# Mutating a minibinder against an Enterobacterales CDI immunity protein

The target is a CDI immunity protein domain-containing protein from Enterobacterales.

Target sequence: MKFYDLYGFNGVSIFKAKSKVEEKLNFSFEERDSSYQGGIYYKFGDKESECFILKGNIDPFDGEPVEQMFSGYSVLLYVDMTSRSEEIKSLLSTKFDLLRHELFD

Starting binder sequence: GREEIERRIAALYAYFRYAHRVLNGNAPDSPEAVQARREISVLSRFFDEVDDLPELTEENDRKKEAAIEEALAEIRRILAQ

Modelled complex:
Amino acid sequence: MKFYDLYGFNGVSIFKAKSKVEEKLNFSFEERDSSYQGGIYYKFGDKESECFILKGNIDPFDGEPVEQMFSGYSVLLYVDMTSRSEEIKSLLSTKFDLLRHELFD
Amino acid sequence: GREEIERRIAALYAYFRYAHRVLNGNAPDSPEAVQARREISVLSRFFDEVDDLPELTEENDRKKEAAIEEALAEIRRILAQ
């Protein structure tokens, strides 16, 4: 089973959020820059495996939150195609809030 | 050609933005929001793949075309649910 989890981080910069995720999960993000995805964001993993996407909660075209139901979170971490949601939650729960936990496929 | 590929990518981007509006305009557990999140996940990965193909070569054009077809197939599967 593969889950799609969303975490939010409040009151810190994306750079500090990146460092905390890297520390807790023991990997290094790749910095990416995309006109399609709002500029600078951070990625670890491939599209056909577990993938971590860390980005600001801002739609680049109108300045509104991308996740409007979670507008109080300035930084979002997407964890796509994971089979280890409970492990990741345990590692992140002191710093990040789990906002959404969905099963696809 | 390349111009057609770019037009298809732009159309998928418009769909991506529309899916975000659907997500934000509906209750989070609604069928509309669930569908939108699935579409957003597919399209986010698609755009990440396009970002890996910056050079304007025939090989990258073929890879973009294949990625477009795969993304459309995934979206069609979501819509059939």
């Amino acid at each position: 089973m593969k889950f799609y989890d969303l975490y939010g981080f409040n009151g810190v910069s994306i750079f500090k959020a990146k460092s905390k995720v890297e520390e807790k999960l023991n990997f290094s993000f790749e910095e990416r820059d995309s006109s399609y995805q709002g500029g600078i964001y951070y990625k670890f993993g491939d599209k056909e495996s577990e993938c971590f996407i860390l980005k600001g909660n801002i739609d680049p075209f109108d300045g509104e939150p991308v996740e409007q139901m979670f507008s109080g979170y300035s930084v979002l971490l997407y964890v796509d195609m994971t089979s280890r949601s409970e492990e990741i939650k345990s590692l992140l729960s002191t710093k990040f809030d789990l906002l959404r936990h969905e099963l696809f496929d | 050609g390349r111009e057609e590929i770019e037009r298809r990518i732009a159309a998928l981007y418009a769909y991506f933005r529309y899916a975000h509006r659907v997500l934000n305009g509906n209750a989070p557990d609604s069928p509309e929001a669930v569908q939108a999140r699935r579409e957003i996940s597919v399209l986010s990965r698609f755009f990440d793949e396009v970002d890996d193909l910056p050079e304007l070569t025939e090989e990258n054009d073929r890879k973009k075309e294949a990625a477009i077809e795969e993304a459309l197939a995934e979206i069609r599967r979501i819509l059939a649910q």

All structures and effects on binding described here are computed predictions, not measurements.

## Round 1: R38Q and D51P

Together, R38Q and D51P are predicted to be deleterious. In the starting binder's second helix, Arg38 rests against target Phe104 and Asp51 hydrogen-bonds to target Ser34. The variant cannot be placed reliably, so its contacts are unknown. Proline cannot replace that hydrogen bond and tends to disrupt helices, but either mutation could be responsible. The start remains the working design.

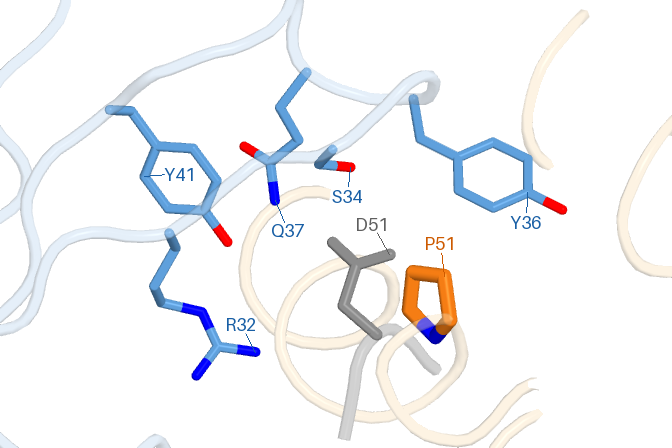
D51P laid onto the earlier pose, with the old side chain gray, the new one orange, and target residues including Ser34 and Tyr36 blue. The close-ups each come from a single predicted structure, whose polar contacts are dashed; the description keeps to bonds found in a majority of the models.

## Round 2: F16I and D51N

The prediction for F16I with D51N is deleterious. Binder Phe16, in the first helix, only grazes target Tyr36, while asparagine at position 51 would remove a negative charge near target Ser34. With no dependable model of the complex, neither change can be singled out.

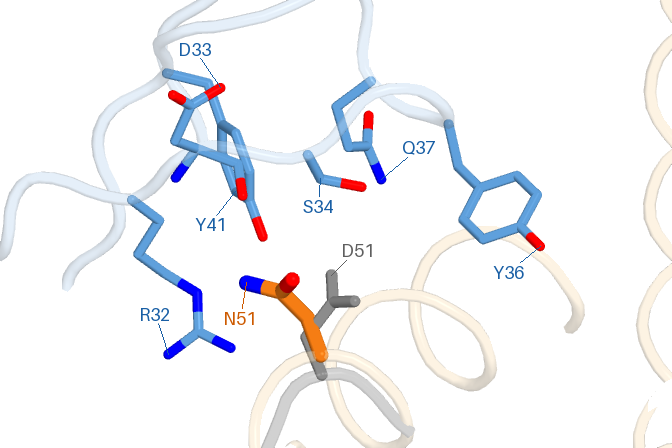
D51N beside target Arg32, Asp33 and Ser34.

## Round 3: R37H

R37H is predicted to be deleterious. Binder Arg37, in the second helix, forms a salt bridge with target Glu102 and lies against target Arg100 despite their like charges. The variant's placement is uncertain, but a shorter, mostly uncharged histidine probably cannot keep the bridge.

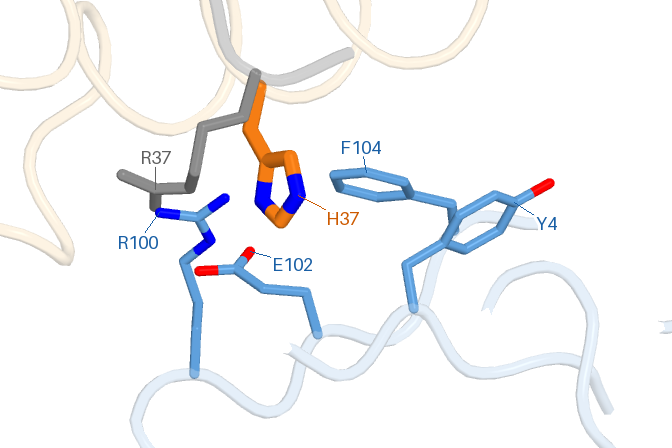
R37H with target Arg100, Glu102 and Phe104.

## Round 4: F47I

F47I comes out neutral in the prediction and is not kept. At this second-helix position, isoleucine leans on target Tyr36 as phenylalanine does, suggesting that the contact does not require an aromatic ring. Other changes are mixed: binder Ser41 gains a hydrogen bond to target Asp80, binder Tyr13 loses contact with target Phe61, and binder Asp52 approaches the like-charged target Glu30.

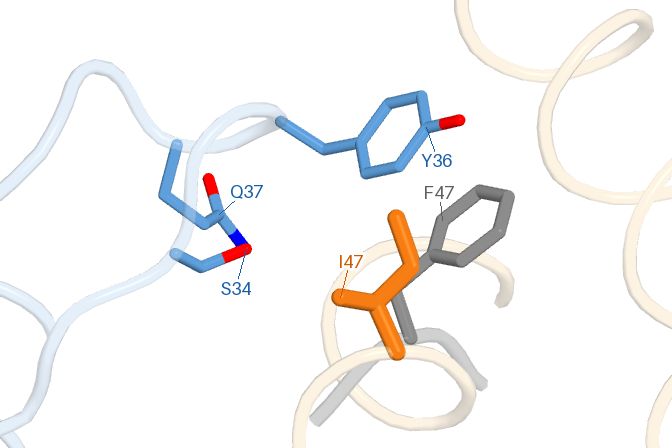
F47I next to target Ser34, Tyr36 and Gln37.

## Round 5: R77Y

R77Y is predicted to be neutral, leaving the working design unchanged. Neither arginine nor tyrosine at this third-helix position touches the target consistently, which probably explains why such different side chains fare alike.

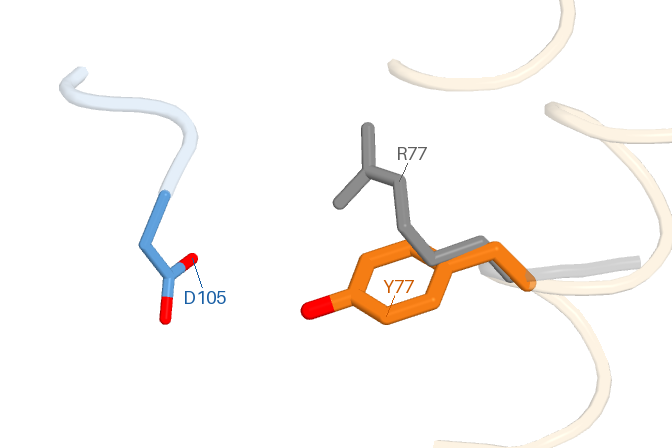
R77Y shown with target Asp105.

## Round 6: R37K

A deleterious effect is predicted for R37K. Lysine keeps the positive charge, yet the variant finds no reliable position on the target. Taken with the histidine result, this suggests that arginine's reach and flat guanidinium group matter for engaging target Glu102 and Arg100 together.

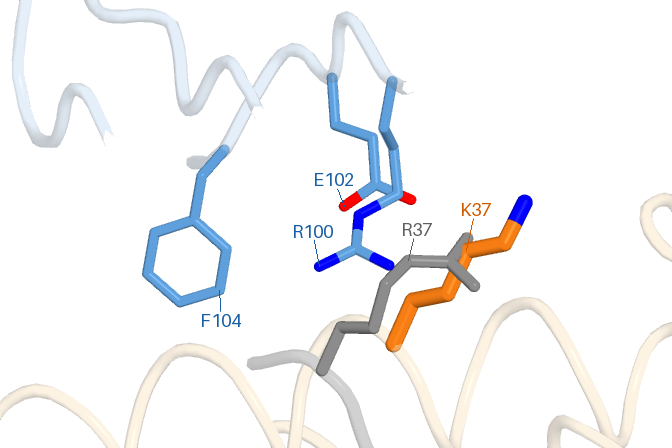
R37K near target Arg100, Glu102 and Phe104.

## Round 7: R45D and F47M

Combining R45D with F47M is predicted to be deleterious. Binder Arg45, in the second helix, touches target Lys47 and pairs with target Asp80, which an aspartate might repel. Methionine also replaces the binder ring that meets target Tyr36. The modelled complex is too uncertain to separate these effects.

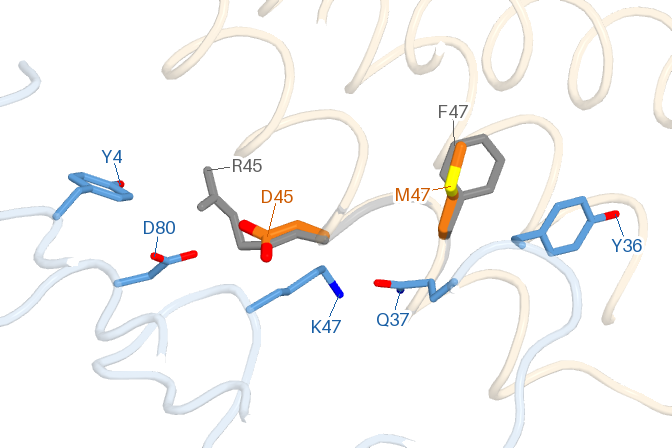
R45D and F47M laid onto the earlier pose, with target Tyr36, Lys47 and Asp80.

## Round 8: L23R and F47V

L23R plus F47V gives a deleterious prediction. Binder Leu23, in the first helix, has only marginal contact with target Glu67. Arginine might seem to suit that acidic neighbor, while valine at position 47 may be too small to cover target Tyr36. Without a trustworthy pose, neither idea can be checked.

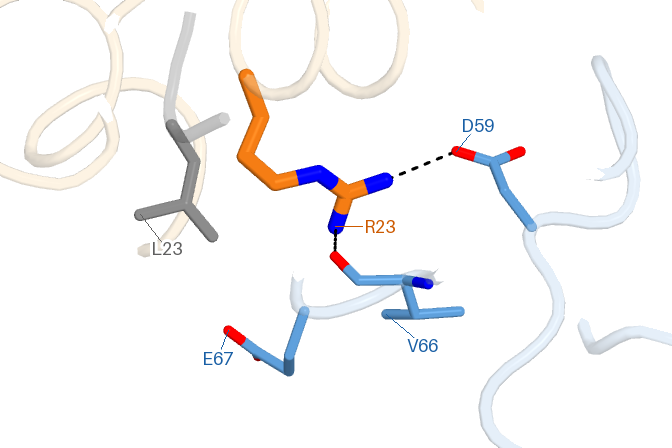
L23R with target Asp59, Val66 and Glu67.

## Round 9: Y13F

Y13F is predicted to be beneficial and enters the working design. Both rings sit against target Tyr36 and Phe61 from the first helix, so this aromatic patch may prefer a partner without a polar hydroxyl. Binder Ser41 gains a hydrogen bond to target Asp80, and binder Asp52 nears target Glu30. Both shifts also accompany the neutral F47I, so they are unlikely to explain the gain alone.

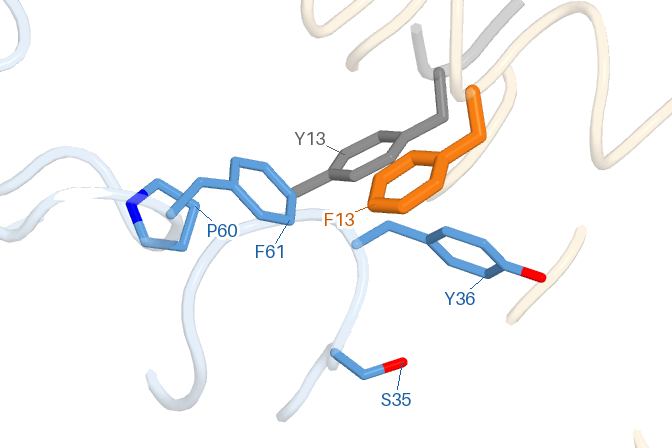
Y13F among target Tyr36, Pro60 and Phe61.

## Round 10: R45N

The predicted effect of R45N is beneficial, and it is carried forward with Y13F. Asparagine gives up the salt bridge to target Asp80 but stays against target Lys47, and binder Asp52 no longer sits close to target Glu30. An uncharged residue may suit this mixed-charge site, where arginine could be repelled by target Lys47 and aspartate by target Asp80.

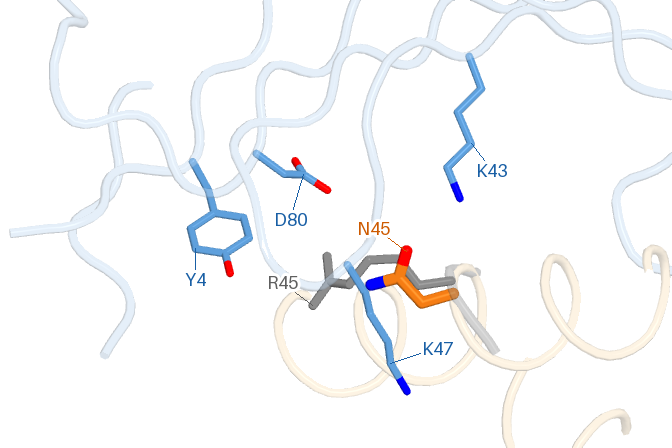
R45N with target Lys43, Lys47 and Asp80.

## Round 11: F47K and D51N

F47K with D51N is predicted to be strongly deleterious. In the working design, binder Phe47 covers target Tyr36 and binder Asp51 touches and hydrogen-bonds to target Ser34. The variant has no reliable pose. Placing a charge at a hydrophobic contact is plausibly costly, although D51N, also present in round 2, may contribute.

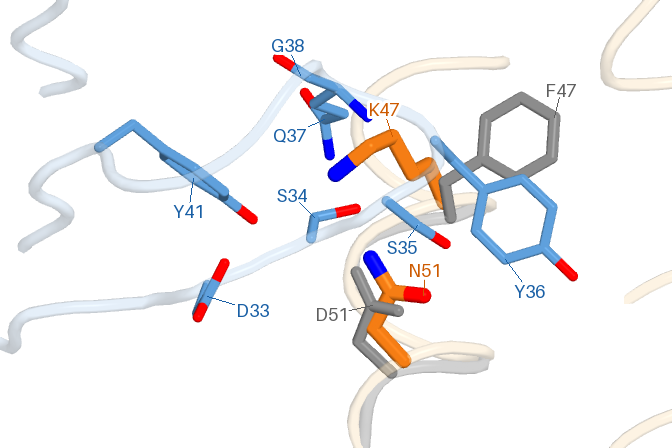
F47K and D51N laid onto the earlier pose, near target Ser34, Tyr36 and Gln37.

## Round 12: R38F and S41V

The pair R38F and S41V is predicted to be strongly beneficial, and both join the working design. Where binder Arg38 meets only target Phe104, phenylalanine also reaches target Tyr4 and Glu102. One helical turn away, binder Ser41 only brushes target Tyr4 and Asp80, whereas valine settles against that tyrosine.

Binder Ile78 and Gln81 also gain contact with target Phe104, and binder Asp48 adds a hydrogen bond to target Gln37. A larger hydrophobic cluster around the two target rings is a likely explanation, though each mutation's share is unknown.

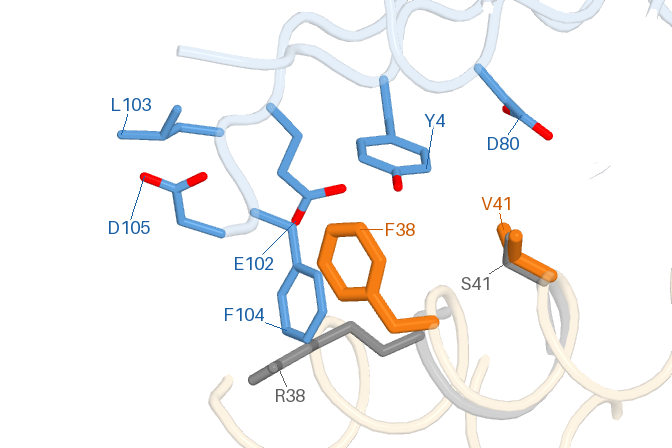
R38F and S41V with target Tyr4, Asp80, Glu102 and Phe104.

## Round 13: R17H

For R17H, the prediction is deleterious. Binder Arg17, in the first helix, lies on target Phe61 and forms a salt bridge with target Asp59. Histidine keeps the ring contact but trades the bridge for a hydrogen bond. The first helix gains contacts with target Pro60, Phe61 and Val66, while the second loses hydrogen bonds to target Lys43 and Gln37. The added packing apparently cannot offset the polar losses.

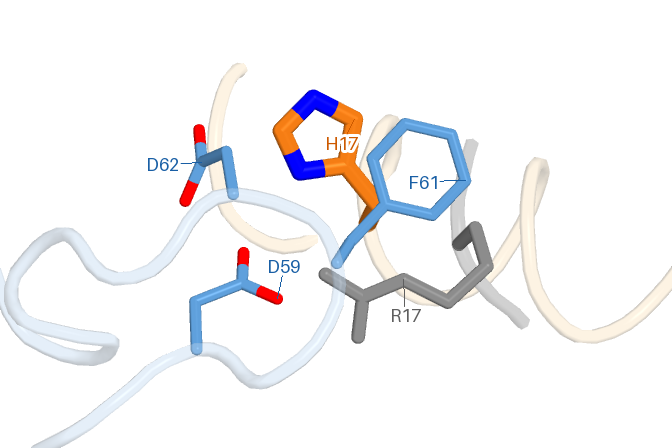
R17H beside target Asp59, Phe61 and Asp62.

## Round 14: F16R and R17H

Made together, F16R and R17H are predicted to be deleterious. Binder Phe16 only skims target Tyr36 and Gln37. Arginine hydrogen-bonds to both, reaching the tyrosine through its backbone, but comes near the positive target Lys55. Binder His17 again lacks the salt bridge, and binder Ser44 and Asn45 lose hydrogen bonds to target Gln37 and Lys43. The new bonds do not rescue R17H.

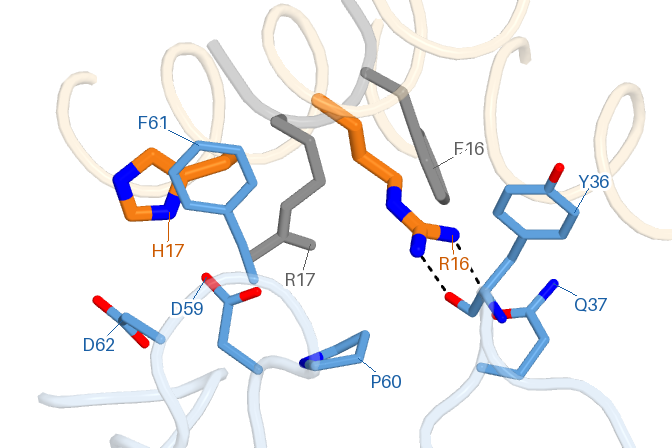
F16R and R17H with target Tyr36, Gln37, Asp59 and Phe61.

## Round 15: R17Y and F38T

A strongly deleterious effect is predicted for R17Y with F38T. Binder Tyr17 touches target Asp59, Phe61 and Asp62 and hydrogen-bonds to the last, but cannot form the salt bridge. Binder Thr38 scarcely reaches target Phe104 and gives up phenylalanine's contacts with target Tyr4 and Glu102. Both losses plausibly contribute.

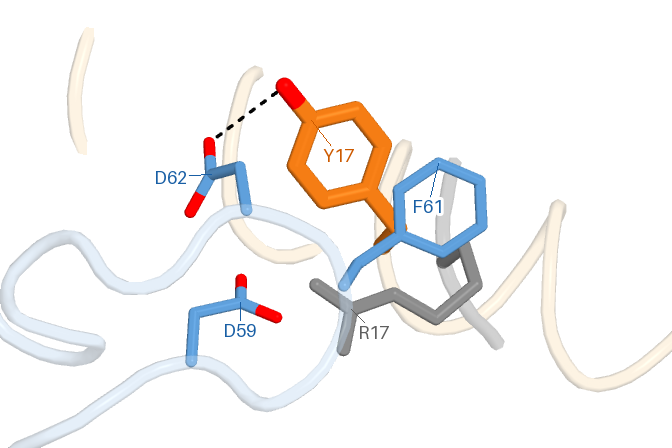
R17Y near target Asp59, Phe61 and Asp62.

## Round 16: F16R

On its own, F16R is predicted to be strongly deleterious. Arginine again replaces a glancing contact with hydrogen bonds to target Gln37 and the backbone of target Tyr36. Meanwhile, binder Ser44 and Asn45 lose the same bonds as in round 14, and binder Asp48 loses packing against target Arg32. Arginine may be disturbing an existing polar network, though the contacts do not explain why it fares worse alone than with R17H.

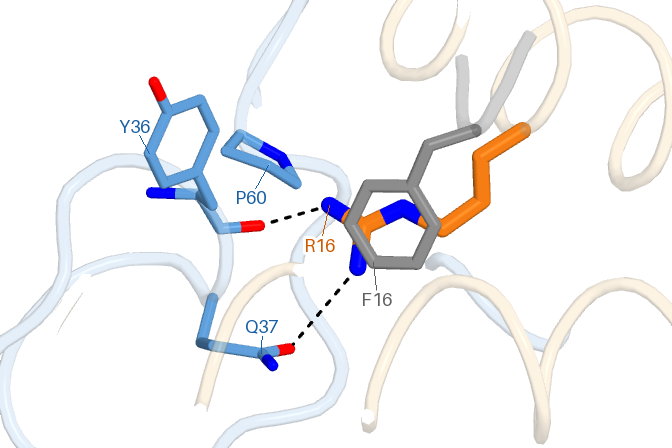
F16R with target Tyr36, Gln37 and Pro60.

## The final design

The best design is the one from round 12. It carries Y13F, R38F, S41V and R45N, has a confidently modelled interface, and is predicted to bind far better than the start.

Final binder sequence: GREEIERRIAALFAYFRYAHRVLNGNAPDSPEAVQARFEIVVLSNFFDEVDDLPELTEENDRKKEAAIEEALAEIRRILAQ

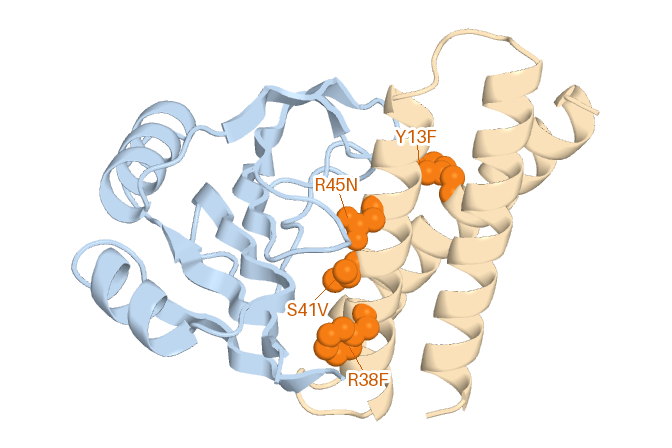
The whole final complex, with the target pale blue, the binder pale orange and the side chains that differ from the start as orange spheres.

## What this target wants from a binder

The predictions favor nonpolar side chains at two aromatic patches. Target Tyr4 and Phe104 suit the binder pair Phe38 and Val41. Target Tyr36 and Phe61 favor phenylalanine over tyrosine at binder position 13, while position 47 accepts phenylalanine or isoleucine against target Tyr36.

Around these patches, the predictions favor arginine at binder positions 17 and 37, paired with target Asp59 and Glu102 respectively, and uncharged asparagine at 45, beside target Lys43 and Lys47. Binder Ser44, Asp48, Glu49, Asp51 and Asp52 supply a polar network with target Arg32, Ser34, Gln37, Tyr41, Lys43 and Lys47, although none of these binder residues is mutated alone.

The substitutions predicted to be worth avoiding are arginine at binder position 16, histidine at 17, and histidine or lysine at 37. The evidence against replacing Asp51, putting a charge at 47, an acid at 45, or glutamine or threonine at 38 is less direct, because it comes only from paired mutations.